A phenylalanine in a loop, flanked by a proline and a glycine, is the most distinctive residue of this site on a FimD/PapC C-terminal domain-containing protein from Klebsiella. The binder is a nanobody (VHH) of 119 residues. All structures and binding effects described here are predicted by a model, and none should be taken as an experimental result.

Target sequence: MKISYQARQGYPLLITVTGAAHPLPFGTEVHDASGRTVGYVGQGGQIYARVEQVRGVLTVRAGEQSCRLAYVLSNGQAETLEQLSLRCE

Starting nanobody: QVQLVESGGGLVQAGGSLRLSCAASGYSISTKDMGWYRQAPGKERELVAGITSSGSTTYYADSVKGRFTISRDNAKNTVYLQMNSLKPEDTAVYYCAAMDYSPFFTMYWGQGTQVTVSS

The two are predicted to dock like this:
């Protein structure tokens, strides 16, 4: 049986990542501060995520590389994709 | 209606090989980036290998690089993971996933297939 995830409530994000030592591999999972998977790295290295809070921290781990991405939403509208550029720290 | 079905798992001795298959139905994978993930008990799920829709780009986790090969056969609507030189550390449930970027990003997951590597 195929299991499909229905889109969760929250704010959809498209994140361009800067400052990563190596390109993030597509398919890498993105976690929130509680450790839940809230998104994935897509082709081209952008992050697709859905978050429940208008500010927070996301973590992406790939091999030895770890990225901390702090975000603050400008719009905070659940129906509108928010595009951000965040530095890997 | 979209369905991904993994097969090819099983019990194998260290140093052995297995070939996993992921057959898709309900849509075509020819435009989808595909990945293999694994999860051992008590551990986070990890991306093992990925392949772009065109097949032009692959990714491998450092722990499997040189031992595993991902490939796709779009005519059969199937993606494969060839696993060679297996180690007990490779023991996990292996999941196939399809990445759909439109209109919002969606992951479609298979049910998983168990791979057990005995020492």
């Amino acid at each position: 049986m195929k299991i499909s995830y229905q889109a969760r409530q929250g704010y959809p994000l498209l994140i361009t990542v800067t400052g990563a030592a190596h390109p993030l591999p597509f398919g890498t999972e993105v976690h929130d501060a509680s450790g839940r998977t809230v998104g994935y790295v897509g082709q081209g290295g952008q992050i697709y995520a859905r978050v429940e809070q208008v500010r927070g921290v996301l973590t992406v781990r790939a091999g030895e590389q770890s990225c901390r991405l702090a975000y603050v939403l400008s719009n905070g509208q659940a129906e509108t994709l928010e595009q951000l550029s965040l530095r890997c720290e | 209606q979209v369905q991904l079905v993994e097969s090819g798992g099983g019990l194998v001795q260290a140093g052995g090989s297995l070939r996993l298959s992921c057959a898709a139905s309900g849509y075509s994978i020819s435009t989808k980036d595909m990945g293999w993930y694994r999860q051992a008990p008590g551990k986070e799920r990890e991306l093992v290998a990925g392949i772009t829709s065109s097949g032009s780009t692959t990714y491998y986790a450092d722990s499997v690089k040189g031992r595993f090969t991902i490939s796709r056969d779009n005519a059969k609507n199937t993606v494969y993971l060839q696993m060679n030189s297996l180690k007990p550390e490779d023991t996990a449930v292996y999941y196939c996933a399809a990445m759909d970027y439109s209109p919002f990003f969606t992951m479609y997951w298979g049910q998983g297939t168990q791979v057990t590597v005995s020492s």

Numbering runs sequentially along each chain and follows no antibody scheme. The phenylalanine is target F26, and at the outset it is met by binder D33 in CDR1, T52 in CDR2 and M99 in CDR3. The rest of the CDR3 contacts lie mainly on target Y40, G42, Q43 and Y48. From the framework, binder Y37 hydrogen-bonds to the backbone of target G27, while E44 and R45 form salt bridges with target R61 and E29, respectively. Every edit is made in the binder, and each variant is compared with the parent sequence, the best design up to that point.

The CDR3 edit M107W ranks lower than the parent sequence. The methionine rests on target Y40, whereas the tryptophan spreads across V38, G39 and Y40, and the pose shifts. Binder F105 leaves Y40 and picks up target L81, while binder M99 and W109 gain contacts with Y40 and E29, respectively. The bulky indole seems to fit only by rearranging its neighbours, so the added contacts bring no net benefit.

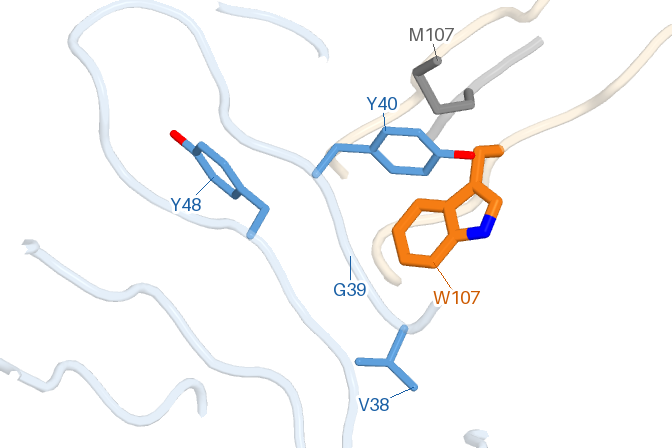
M107W beside target V38, G39, Y40 and Y48, with the old side chain in gray, the new one in orange and target residues in blue. Each close-up shows one of several predicted models, with close polar atoms joined by dashes; only those that persist from model to model count as bonds in the text.

For Y101F, also in CDR3, the predicted effect is negative. The tyrosine lies against target G42 and Y48 and hydrogen-bonds to the backbone of Q43, but the phenylalanine variant cannot be placed reliably. Since only a hydroxyl is removed, a polar group probably matters here.

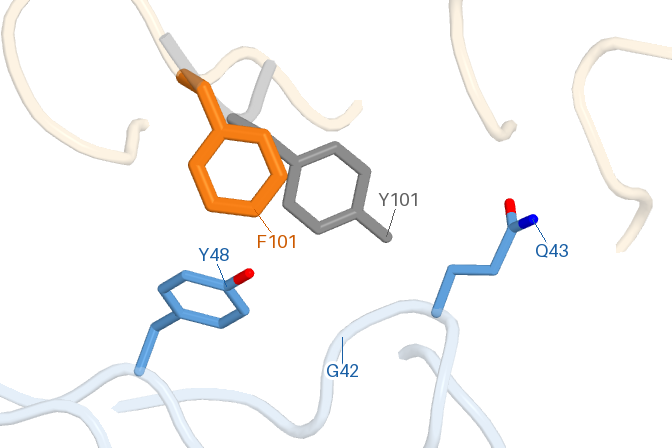
Y101F, overlaid on the parent pose, with target G42, Q43 and Y48.

F105S leaves the ranking essentially unchanged. The CDR3 phenylalanine sits against target Y40 and Y48, and the serine exchanges that packing for a hydrogen bond to Y40. The polar contact may offset the loss of the ring, but with no gain, F105 stays.

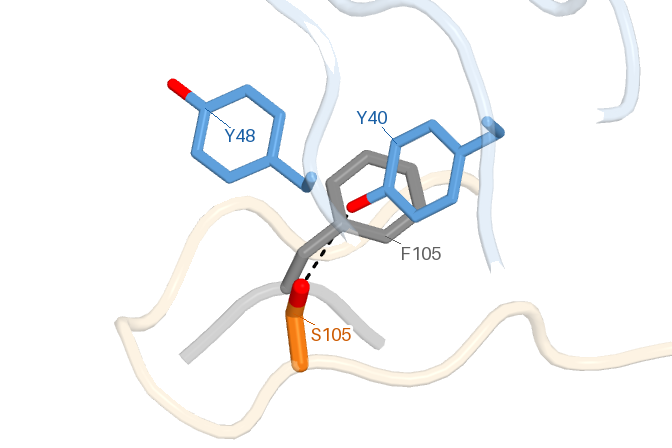
F105S with target Y40 and Y48.

Together, I51W and M99S rank far lower, and no dependable pose emerges. In the parent sequence, I51 of CDR2 only grazes target F26, while M99 covers both F26 and G27. The serine removes a flexible hydrophobic contact, and the tryptophan may crowd the base of CDR2. Either could be responsible.

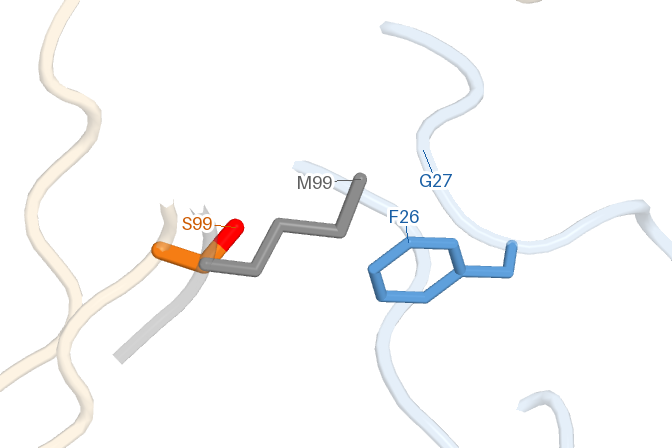
M99S with target F26 and G27.

The CDR2 pair G50N and T52E has a positive predicted effect. Glycine offers target F26 almost nothing, whereas asparagine lies against it and hydrogen-bonds to its backbone. The glutamate retains the threonine's contacts with target F26 and Q43 and adds a hydrogen bond to Q43, although binder D33 loses touch with that residue. Both new side chains combine packing with polar bonding, which plausibly suits a ring bordered by accessible amide groups. Their shares of the gain cannot be separated, and both enter the parent sequence.

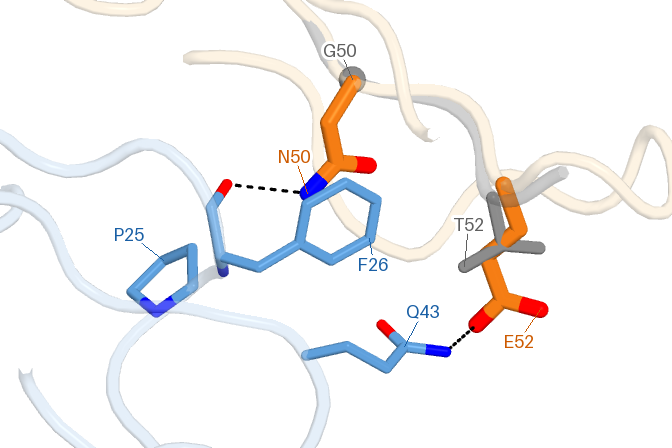
G50N and T52E with target P25, F26 and Q43.

Combining Y59Q with Y101F gives a variant that ranks much lower. The parent sequence rests Y59 of CDR2 on target P25 and uses Y101 to reach G42, Q43 and Y48, but the variant has no trustworthy placement. Y101F is already unfavorable alone, and the larger drop hints that losing the ring at 59 adds to the cost.

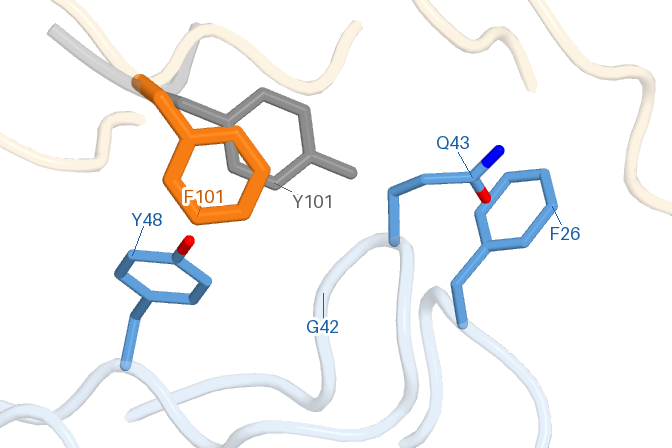
Y101F, superimposed on the parent pose, with target F26, G42, Q43 and Y48.

D33N in CDR1 ranks higher. The aspartate contacts only target F26, and the asparagine keeps this contact while forming a hydrogen bond to Q43. Elsewhere, binder E44 gains target H31 and binder L47 loses target G27. An amide can donate hydrogen bonds as a carboxylate cannot, and removing a negative charge may also ease repulsion with binder E52, which engages the same glutamine. N33 is carried forward.

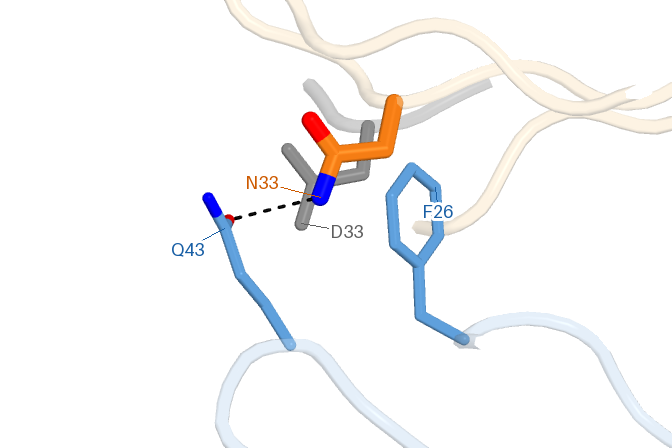
D33N with target F26 and Q43.

The predicted effect of Y108V is negative. Neither tyrosine nor valine at this CDR3 position touches the target consistently, so the contacts do not explain the result. An influence on the shape of the loop is possible.

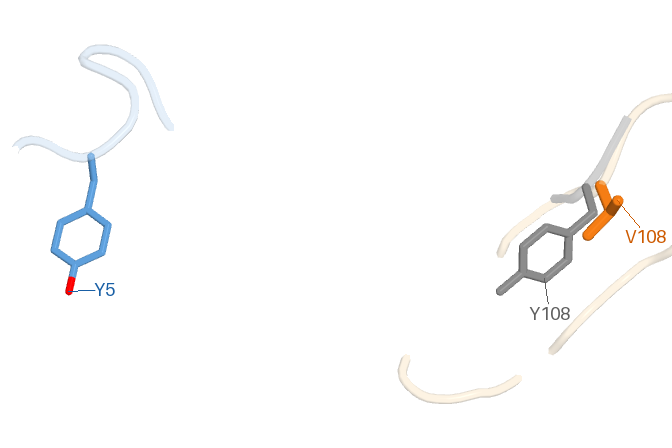
Y108V with target Y5.

With I51P and E52D, the nanobody ranks far lower and its pose becomes uncertain. I51 has only a glancing contact with target F26, but E52 lies against that ring and hydrogen-bonds to Q43. The shorter aspartate may fall short of the glutamine, and proline, which lacks a backbone NH, may distort the start of CDR2. The pair does not distinguish these explanations.

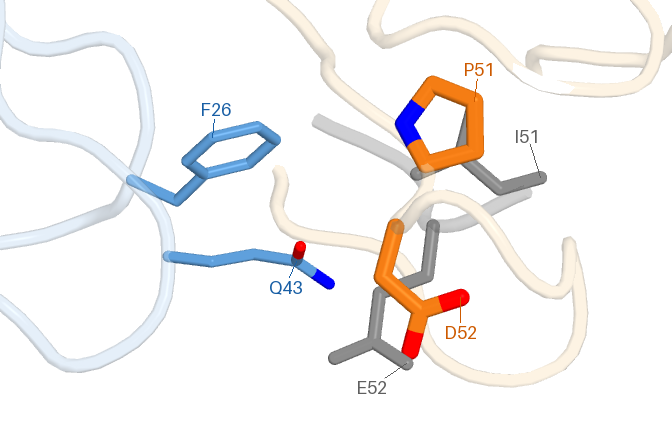
I51P and E52D with target F26 and Q43.

Y101N with F105V ranks about level with the parent sequence and is not adopted. The asparagine merely brushes target Q43, giving up the tyrosine's hydrogen bond and its packing on G42 and Y48. The valine still reaches target Y40 and Y48, as the phenylalanine does. Binder L47 gains target P25, and binder M99 loses G27. Neither aromatic ring appears essential, and at least in this pairing a small polar residue at 101 is tolerated without the hydrogen bond.

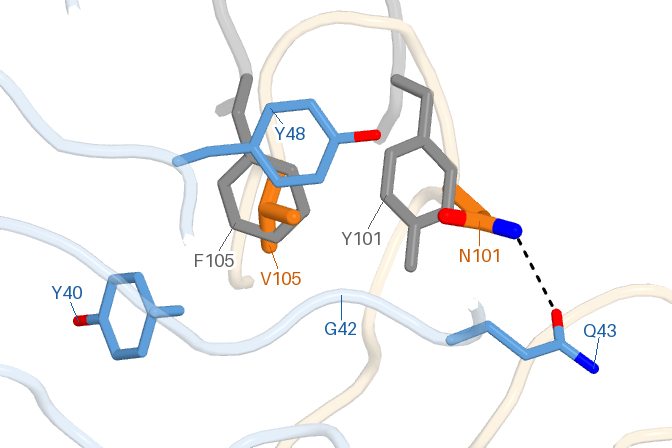
Y101N and F105V with target Y40, G42, Q43 and Y48.

Y101V and Y108H together have a negative predicted effect. Valine loses the tyrosine's contact with target G42 and its bond to Q43, keeping only a faint contact with Y48, while binder F105 now reaches G42. Position 108 remains without a lasting target contact. The result agrees with a preference for polarity at 101, though the histidine could also contribute.

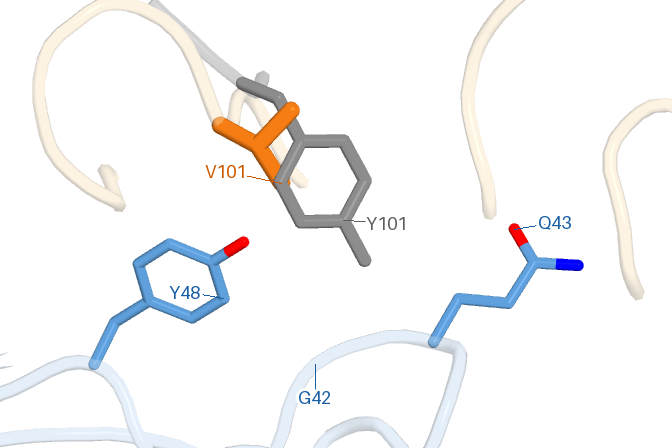
Y101V with target G42, Q43 and Y48.

A variant carrying I51W and Y59F ranks much lower. Tryptophan, like isoleucine, scarcely meets target F26, and phenylalanine rests on P25 as tyrosine does, so the contacts leave the drop unexplained. Position 51 usually points into the body of a nanobody, where an indole could cause strain, but the missing hydroxyl at 59 may matter too.

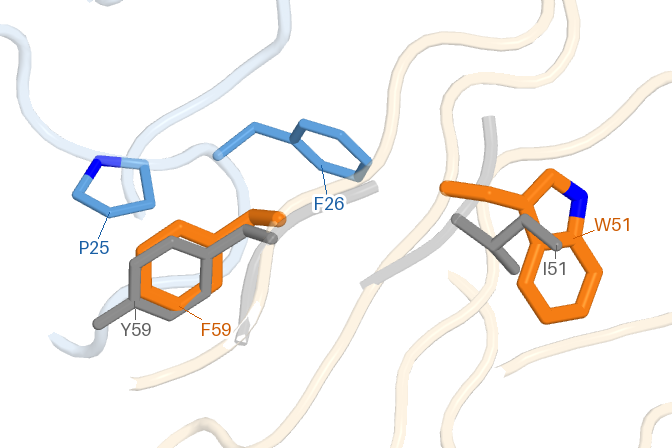
I51W and Y59F with target P25 and F26.

The predicted effect of Y59S with F105Y is strongly negative, and the model finds no convincing pose. Serine removes the ring that meets target P25, while tyrosine adds a hydroxyl to the ring that meets Y40 and Y48. The earlier tolerance at 105 casts suspicion on Y59S, although that tolerance extends only to the smaller residues tried.

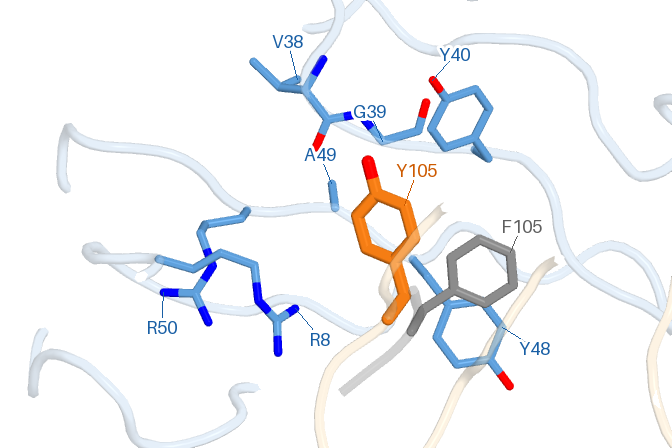
F105Y with target R8, V38, G39, Y40, Y48, A49 and R50.

Y59G on its own ranks far lower. With the side chain that covers target P25 removed, the nanobody no longer settles into a reliable position. Aromatic rings stack well on proline, and this isolated edit suggests that the stacking helps to anchor CDR2, although glycine may also loosen the backbone.

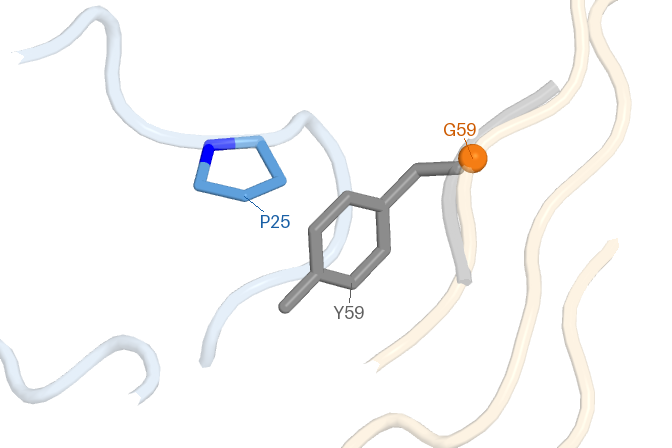
Y59G, placed on the parent pose, with target P25.

Y108M makes no appreciable difference to the ranking. Methionine, like tyrosine, has no persistent contact with the target, though binder T58 now touches target F26. A long side chain may support the loop better than the short, branched valine does, but the contacts cannot confirm this. Y108 is retained.

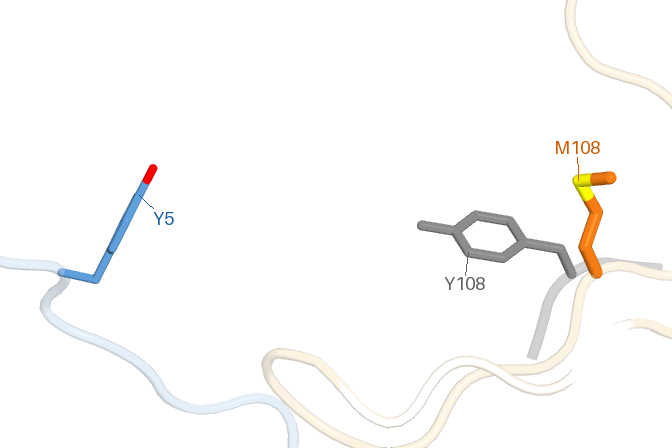
Y108M with target Y5.

For Y101E, the predicted effect is positive. The glutamate preserves the tyrosine's contact with target G42 and its hydrogen bond to the Q43 backbone, and it packs against Q43 in place of Y48. Binder T58 also gains target F26, and binder F105 gains G42. Alongside the phenylalanine, valine and asparagine variants, this suggests that the position prefers a polar side chain, ideally one long enough to reach the backbone. E101 joins the parent sequence.

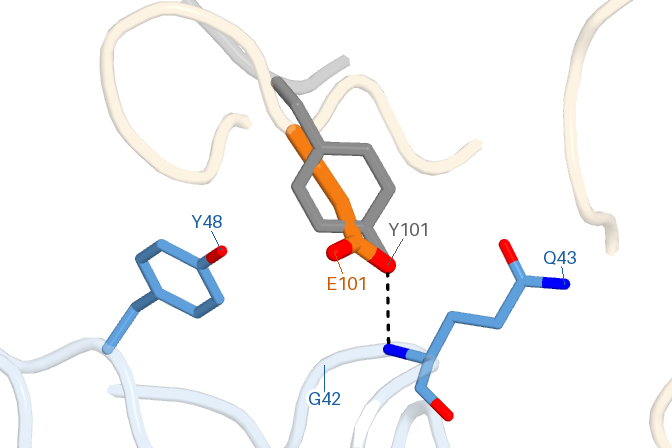
Y101E with target G42, Q43 and Y48.

Made alone, Y59F ranks lower. The ring still rests on target P25, but binder T58 loses its contact with F26. The hydroxyl may help to position this stretch of CDR2, although no hydrogen bond from it to the target is seen. The penalty is milder than with Y59G, as expected if the ring does much of the work. It is also milder than that of I51W with Y59F on an earlier parent sequence, which suggests that the tryptophan has a cost of its own.

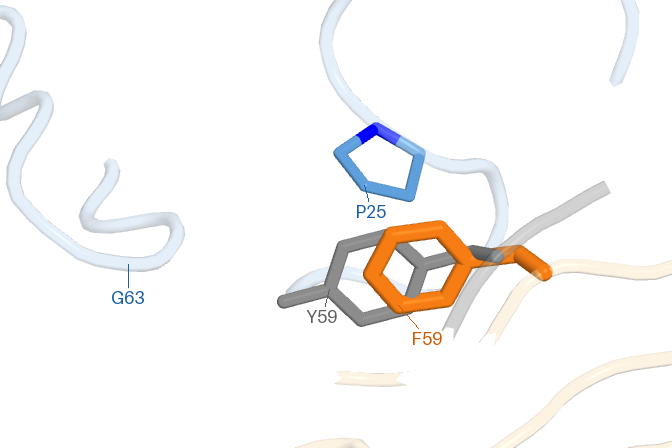
Y59F with target P25 and G63.

The best design overall carries D33N, G50N, T52E and Y101E. It ranks far higher than the starting nanobody, and its interface is predicted with confidence.

Final nanobody: QVQLVESGGGLVQAGGSLRLSCAASGYSISTKNMGWYRQAPGKERELVANIESSGSTTYYADSVKGRFTISRDNAKNTVYLQMNSLKPEDTAVYYCAAMDESPFFTMYWGQGTQVTVSS

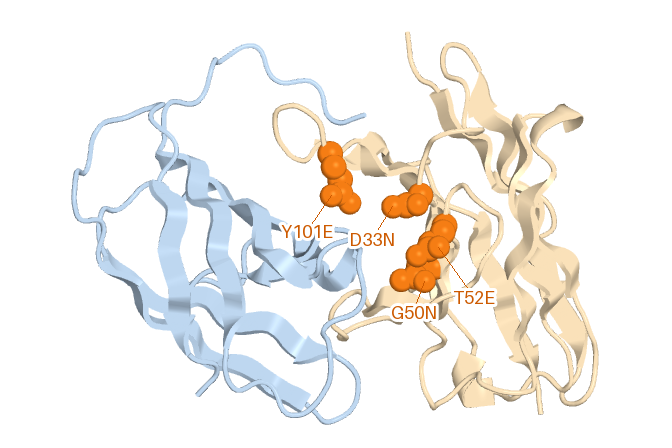
The whole final complex, with the target in pale blue, the binder in pale orange and the side chains that differ from the start as orange spheres.

The predictions favor a binder that surrounds target F26 while supplying hydrogen bonds to the F26 backbone and to Q43. Asparagines at binder positions 33 and 50 and a glutamate at 52 do this, and a long polar residue at 101, with glutamate the best of those tried, engages the Q43 backbone. Target P25 is best met by a tyrosine at 59, with both its ring and its hydroxyl. The design also keeps M99 on target F26 and G27, Y37 on G27 and the salt bridges of E44 and R45, although none of these is tested in isolation.

Over target Y40 and Y48, the model accepts smaller residues at 105 but prefers methionine to tryptophan at 107. It disfavors nonpolar replacements at 101, valine at 108 and every substitution tried at 59. Tryptophan or proline at 51, serine at 99 and aspartate at 52 are also best avoided, with the caution that each appears only alongside another edit.